Substitutions in a minibinder against the UV excision repair protein RAD23-like from Acipenser

Target sequence: MTSTDTSVVIQVTIRTFDGKSRPMDIDTTDTVFNVTTIMSKQIERKPEDLMMVFDGCILEDEKRIQDCGIRRGSQVNLIQRYKNHKPSSLKRQNSYLMR

Starting binder sequence: SRKRRLQRALVYLLYLAQFLMMNPKLEKLGEELNDKIEEFEAMSPEEQEKSFEKIAREAMDKMKRENAEYEEEFKAYMRIMQ

Predicted complex (target, then binder):
Amino acid sequence: MTSTDTSVVIQVTIRTFDGKSRPMDIDTTDTVFNVTTIMSKQIERKPEDLMMVFDGCILEDEKRIQDCGIRRGSQVNLIQRYKNHKPSSLKRQNSYLMR
Amino acid sequence: SRKRRLQRALVYLLYLAQFLMMNPKLEKLGEELNDKIEEFEAMSPEEQEKSFEKIAREAMDKMKRENAEYEEEFKAYMRIMQ
Repeated sequence: MTSTDTSVVIQVTIRTFDGKSRPMDIDTTDTVFNVTTIMSKQIERKPEDLMMVFDGCILEDEKRIQDCGIRRGSQVNLIQRYKNHKPSSLKRQNSYLMR
Repeated sequence: SRKRRLQRALVYLLYLAQFLMMNPKLEKLGEELNDKIEEFEAMSPEEQEKSFEKIAREAMDKMKRENAEYEEEFKAYMRIMQ
């Protein structure tokens, strides 16, 4: 824990799936899901259809930015996951393959 | 490590699927690859290691059959995303 438990705002580069990049100020205590949701509104997509990738890993929605190793100046990729919308009785989460 | 290599393999396939889905002429190939990615995610680590190259090669070959130019476009896309 930080000695103050105070949020810190850092600037990162978000690279979207079309290859374009933009700077984004994020609160390190925010979750991956919160950041993804903000971005989803800017690119007009559903947040559940987006994934954040950093350091070759798919980030878990519940993790805080500070726990992902993301720092000032980091590049974080935002990609869409296209599925055929097939139901799955034994859905496996990506968390096993993600750190 | 195995875990890291497999995460990189999964991310590569996701980028390829994303590239395919962005072009309406390749959308069906992107959907087919997404089905293969779902199957890949369900595999054991051993099966994933054995199947990755075949999955990637088959998708690339189908893309190239549509237009040989797409391979160079995908390489440029990967340079931007990496």

All structures and binding effects described here are computed predictions, not experimental measurements.

Step 1. Y77M+M81F, in binder helix 4, leaves predicted affinity about unchanged, and the starting design remains the running best. M77 gives up the tyrosine's packing and backbone hydrogen bond with target F17. F81 keeps the methionine's contacts with target R15 and N77 and also reaches T16 and F17, so one ring may compensate for the loss of the other.

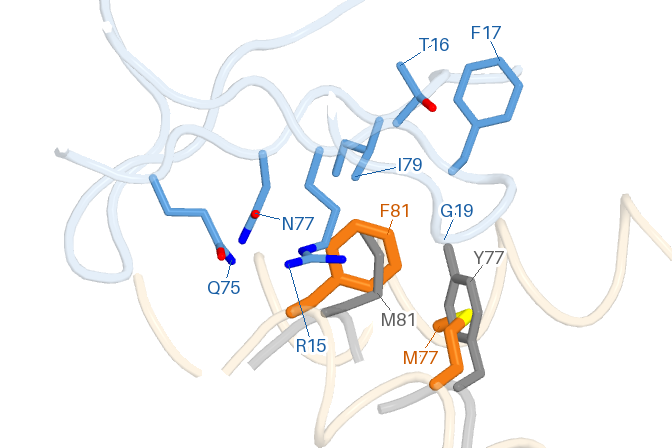
M81F and Y77M, with old side chains in gray, new ones in orange and target residues, including R15, F17 and N77, in blue. The close-ups each come from a single predicted structure, whose polar contacts are dashed; some don't hold up in repeat predictions, and the text doesn't count them.

Step 2. With N34R+E41A in helix 2, predicted affinity holds level, and the pair is dropped. R34 only grazes target Y82, against which the asparagine rested, and A41 cannot form the glutamate's salt bridge to target R81. The binder shifts, bringing its A41 and I37 against Y82, which may offset these losses.

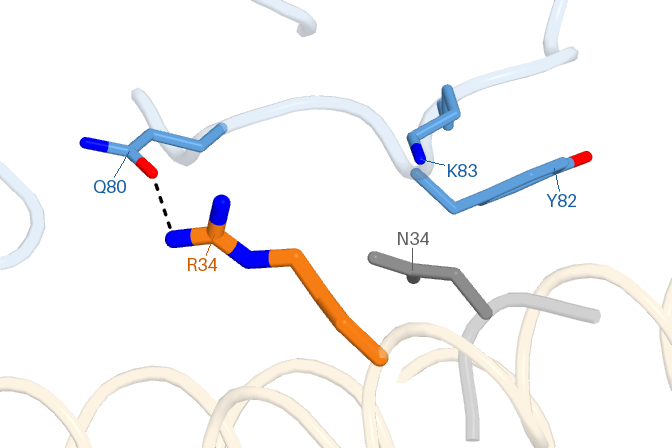
N34R near target Q80, Y82 and K83.

Step 3. E41L+M81I decreases predicted affinity and is discarded. L41 trades the salt bridge for contact with target M98. I81 makes backbone hydrogen bonds to target Q75 and N77 but lacks the methionine's packing against R15 and N77, and binder Y77 and I80 also lose packing. A shorter, branched side chain may fit this strand surface poorly, though either substitution could be responsible.

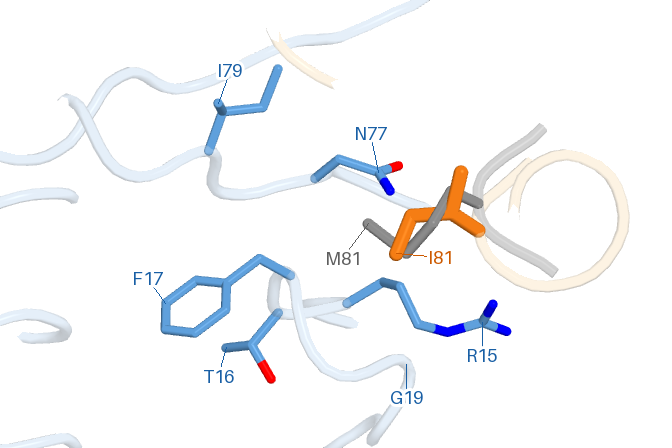
M81I with target R15, F17, N77 and I79.

Step 4. Predicted affinity decreases with D35Y+M81D, so the running best stands. Y35, in helix 2, loses the aspartate's hydrogen bond to target N84. D81 merely brushes target Q75 and N77, plausibly because it is too short and polar to cover the surface that methionine does.

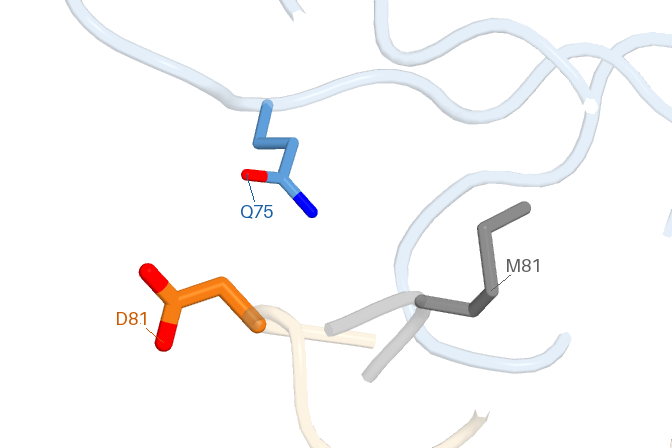
M81D near target Q75, with the old binder superimposed on the new pose.

Step 5. Q18L, in helix 1, makes little difference to predicted affinity and is not kept. The glutamine lies against target F17 and Q80 and hydrogen-bonds to the Q80 backbone. Leucine cannot make that bond but contacts F17 and I79, suggesting that nonpolar packing can stand in for it.

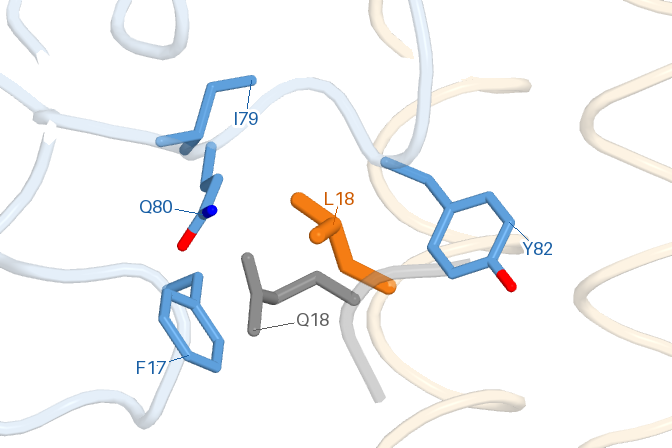
Q18L among target F17, I79, Q80 and Y82.

Step 6. Q7S+E41K lowers predicted affinity and is set aside. S7, in helix 1, still touches target C57, as the glutamine does. K41 replaces the salt bridge with a positive charge close to target R81. Repulsion is a likely cause, although the serine's share is unknown.

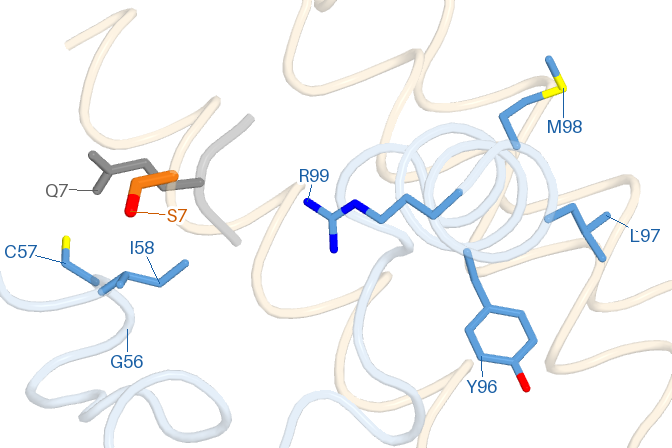
Q7S with target residues including G56, C57 and I58.

Step 7. For Q7W+Y15L, both in helix 1, predicted affinity decreases and the running best is retained. W7 extends the contact with target C57 to I58 and E60. L15 still meets target I79 but has no hydroxyl to bond with target N77. The lost bond or the tryptophan's bulk may outweigh the added contact.

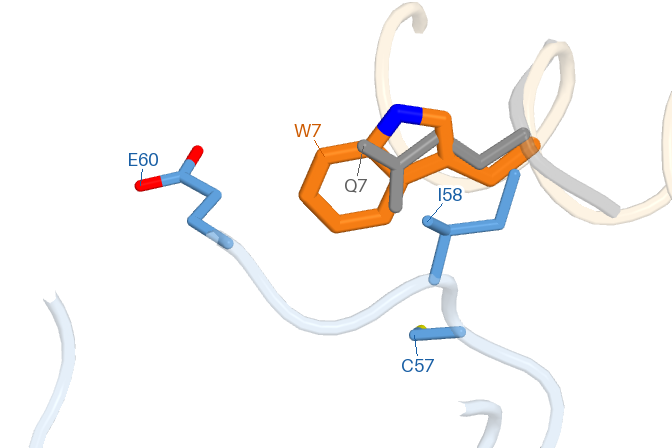
Q7W beside target C57, I58 and E60, with the old binder overlaid on the new pose.

Step 8. R8Y+I80V has no clear effect on predicted affinity and is not adopted. In helix 1, Y8 settles against target G56, which the arginine hardly reaches. In helix 4, V80 preserves the isoleucine's backbone hydrogen bond to target R15 and its packing with R15 and G19, so a smaller branched side chain appears sufficient.

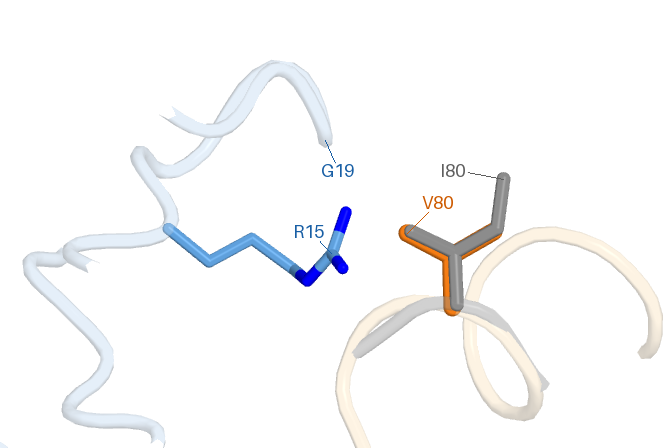
I80V next to target R15 and G19.

Step 9. M63F, in helix 3, increases predicted affinity, and this design becomes the running best. Neither side chain makes lasting contact with the target, although binder Q7 gains a hydrogen bond to the backbone of target I58. The ring may alter how the binder's helices sit together, but its contacts do not explain the gain.

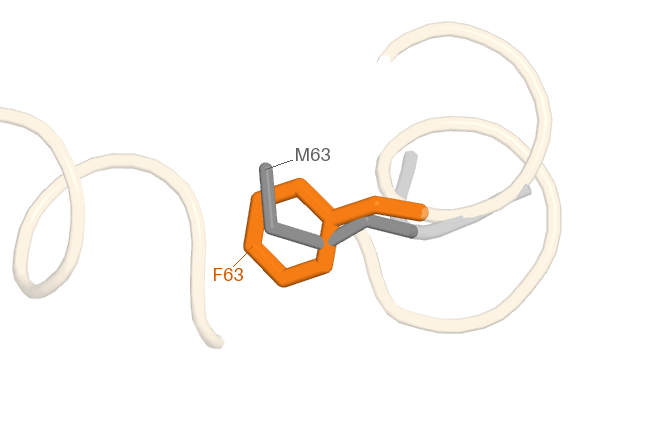
M63F, with the old binder superimposed on the new pose and no target residue near enough to draw.

Step 10. R65K+K75F leaves predicted affinity much as it is, and the M63F design stays. These positions, in helices 3 and 4, are off the interface before and after. Elsewhere, binder R4 gains packing with target C57 while binder M22 loses it with target F17.

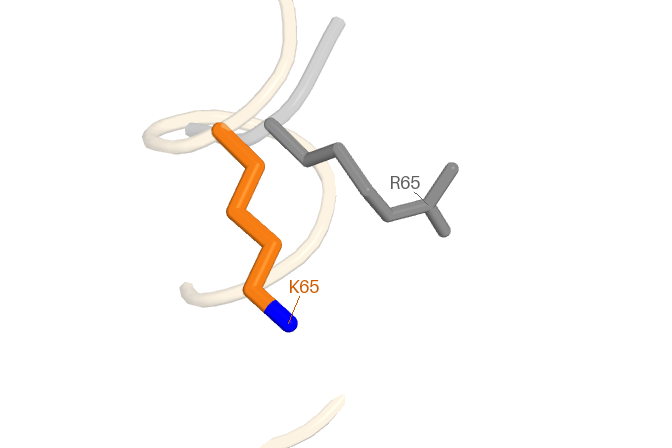
R65K, with no target residue close enough to show.

Step 11. Predicted affinity is essentially unchanged by Y77I, which is not carried forward. Isoleucine replaces the hydrogen bond to the backbone of target F17 with nonpolar contact to the same residue. Binder Y15 gains contact with target F17 and V53, while binder I80 loses its packing with target R15. The tyrosine's bond thus seems replaceable.

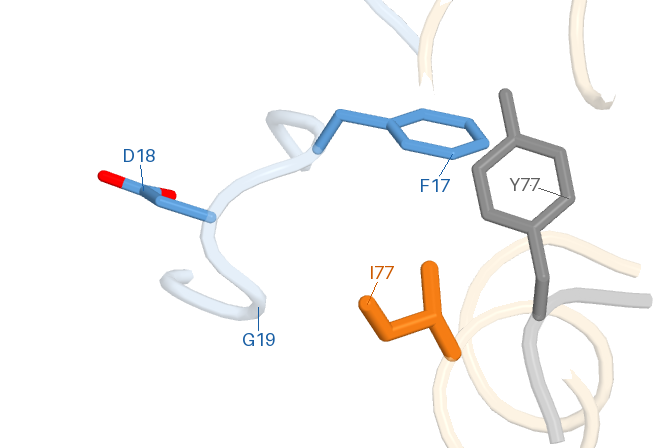
Y77I beside target F17, D18 and G19.

Step 12. R79K, in helix 4, produces no appreciable change in predicted affinity and is left out. The positive charge is conserved, and neither side chain engages the target persistently.

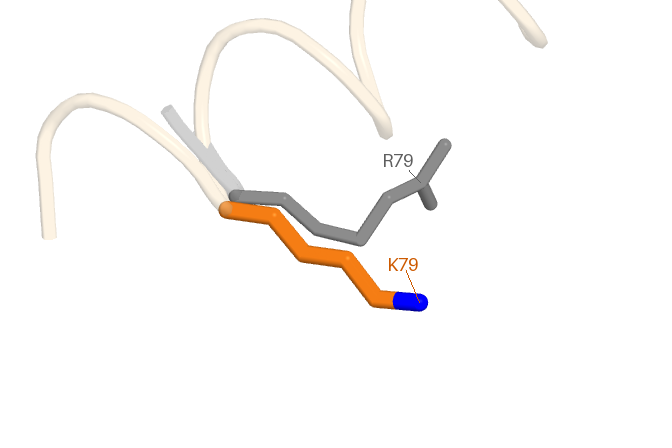
R79K, with no target residue within drawing range.

Step 13. With A9N+A17L in helix 1, predicted affinity increases, and both join M63F in the running best. Position 9 stays clear of the target, whereas L17 reaches target Y82, which the alanine does not. Binder N34 gains a hydrogen bond to the Y82 backbone and contact with target N84. Binder Q18 gains target I79, while M22 loses target F17. Leucine against the aromatic ring is a plausible source of the gain, but it is not tested alone.

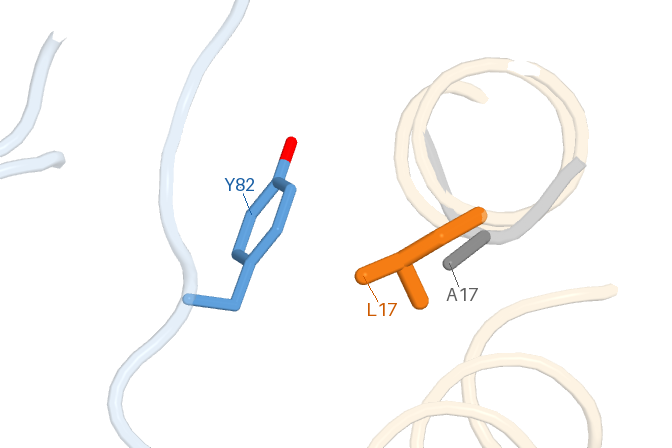
A17L with target Y82.

Step 14. V11F+Q18T, in helix 1, decreases predicted affinity sharply and is rejected. In the running best, V11 rests on target V53, and Q18 spans target F17, I79 and Q80. The variant cannot be placed reliably on the target, so its contacts are unknown. Phenylalanine may crowd the valine's site, or threonine may fall short where glutamine and leucine both fit.

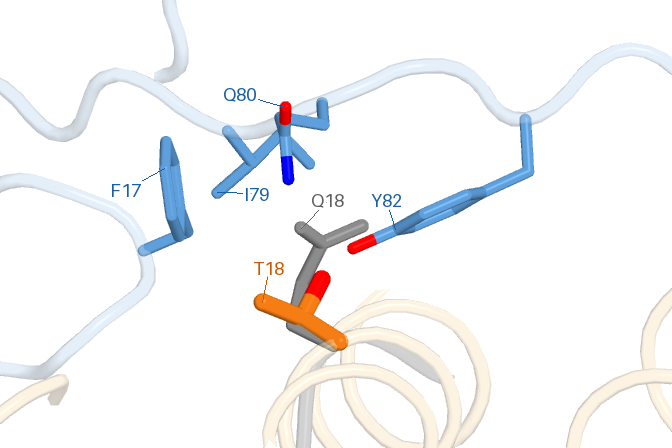
Q18T near target F17, I79, Q80 and Y82, with the variant laid over the earlier design's pose.

Step 15. M81E brings a large decrease in predicted affinity, and the running best is unchanged. E81 still touches target R15 and hydrogen-bonds to target N77, but loses the methionine's packing with N77. Binder Y77 also loses its bond to target F17, and binder Q18 and N34 lose some packing. Together with step 4, this suggests that the site disfavors an acid despite the nearby arginine, perhaps because a carboxylate is costly to shield from water.

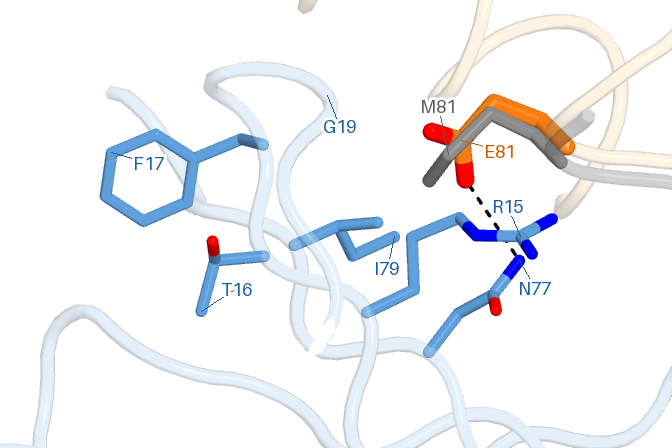
M81E with target R15, F17, N77 and I79.

Step 16. Predicted affinity falls with M21Q+D35E, and the pair is not kept. Q21, in helix 1, gives up the methionine's contact with target Y82 and only skims Q80. E35 loses the aspartate's hold on target N84. Binder N34 loses packing with both Y82 and N84, and new Y82 contacts from binder L14, I37 and E41 apparently do not compensate.

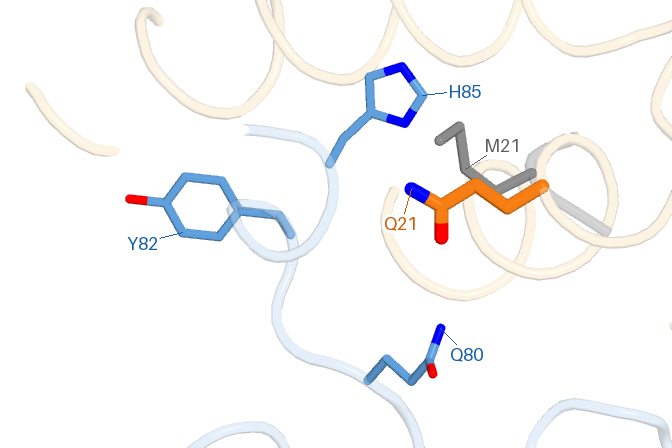
M21Q near target Q80, Y82 and H85.

Step 17. E38D+I80K decreases predicted affinity, leaving the running best in place. In helix 2, the shorter D38 loses the glutamate's contact with target N84 and just brushes H85. K80 keeps packing with target R15 and makes backbone hydrogen bonds to R15 and Q75, but brings a positive charge beside the arginine. Either change could account for the decrease.

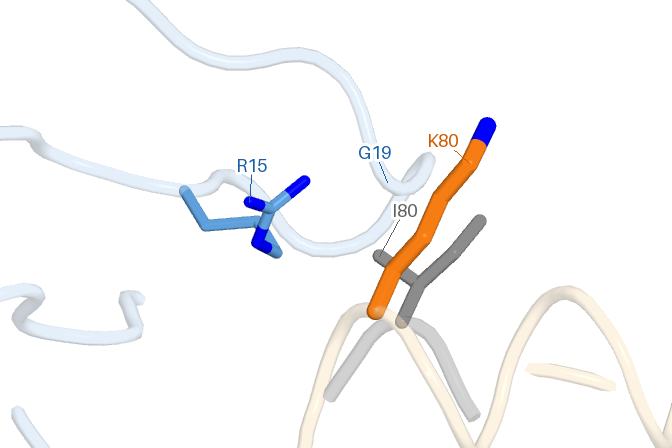
I80K beside target R15 and G19.

Step 18. L14F, in helix 1, leaves predicted affinity about the same and is not taken up. The ring keeps the leucine's contacts with target M51 and I79 and adds I58 and R81, but binder N34 and D35 lose interactions with target N84. This largely nonpolar patch seems to accept extra bulk without rewarding it.

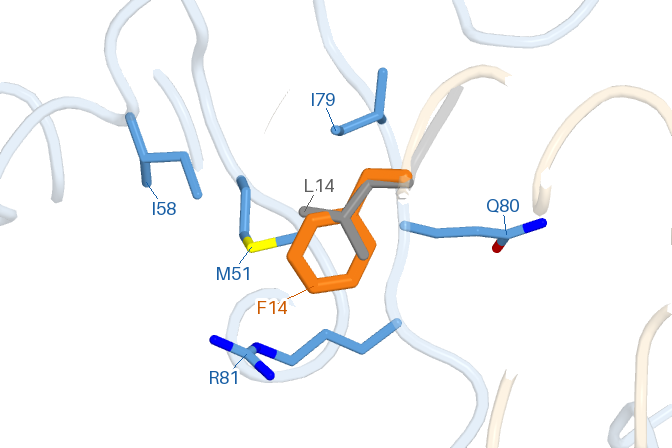
L14F among target M51, I58, I79 and R81.

Step 19. D35E+K75F increases predicted affinity and gives a new running best. E35 exchanges the aspartate's hydrogen bond and packing with target N84 for glancing contact with N84 and K86, while position 75 remains off the interface. These contacts do not explain the gain. Each substitution has appeared with another partner without benefit, in steps 10 and 16, so neither can be credited alone.

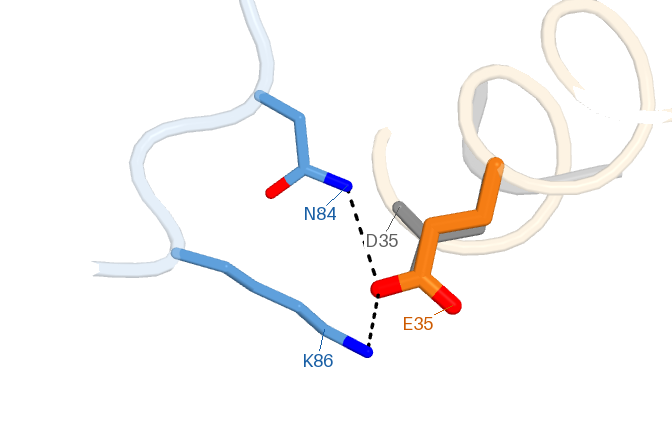
D35E near target N84 and K86.

The best design overall carries A9N+A17L+D35E+M63F+K75F. Its predicted affinity is far higher than that of the starting design, and its interface is modelled with confidence.

Final binder sequence: SRKRRLQRNLVYLLYLLQFLMMNPKLEKLGEELNEKIEEFEAMSPEEQEKSFEKIAREAMDKFKRENAEYEEEFFAYMRIMQ

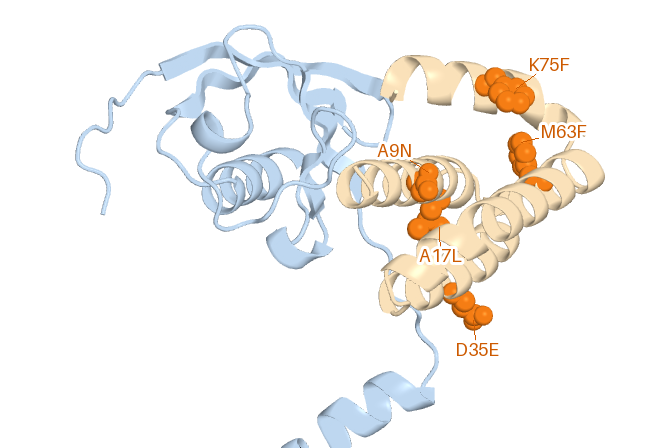
The final complex, with the target in pale blue, the binder in pale orange and side chains that differ from the start as orange spheres.

The predictions favor a binder whose helix 1 lays nonpolar side chains across the target's strands and adjoining loops: L10 against target I58, V11 against V53 and C57, and leucine or phenylalanine at 14 against M51 and I79. Binder Q7 and Y15 add hydrogen bonds to the target's I58 backbone and N77. Position 18 accepts glutamine or leucine beside target F17. Target Y82 is best served by hydrophobic L17 and M21 from the binder, with N34 bonding to its backbone. Binder E41 complements target R81, although alanine is tolerated alongside N34R.

In helix 4, the predictions favor methionine at 81 against target R15 and N77, with phenylalanine tolerated alongside Y77M. Isoleucine or valine suits position 80, and tyrosine or isoleucine suits 77. Positions away from the target can also matter, as M63F shows.

The clearest thing to avoid is an acid at binder position 81. On the less certain evidence of paired substitutions, the predictions also disfavor lysine at 41 or 80, each near a target arginine, a polar replacement for M21, and above all the combination V11F+Q18T.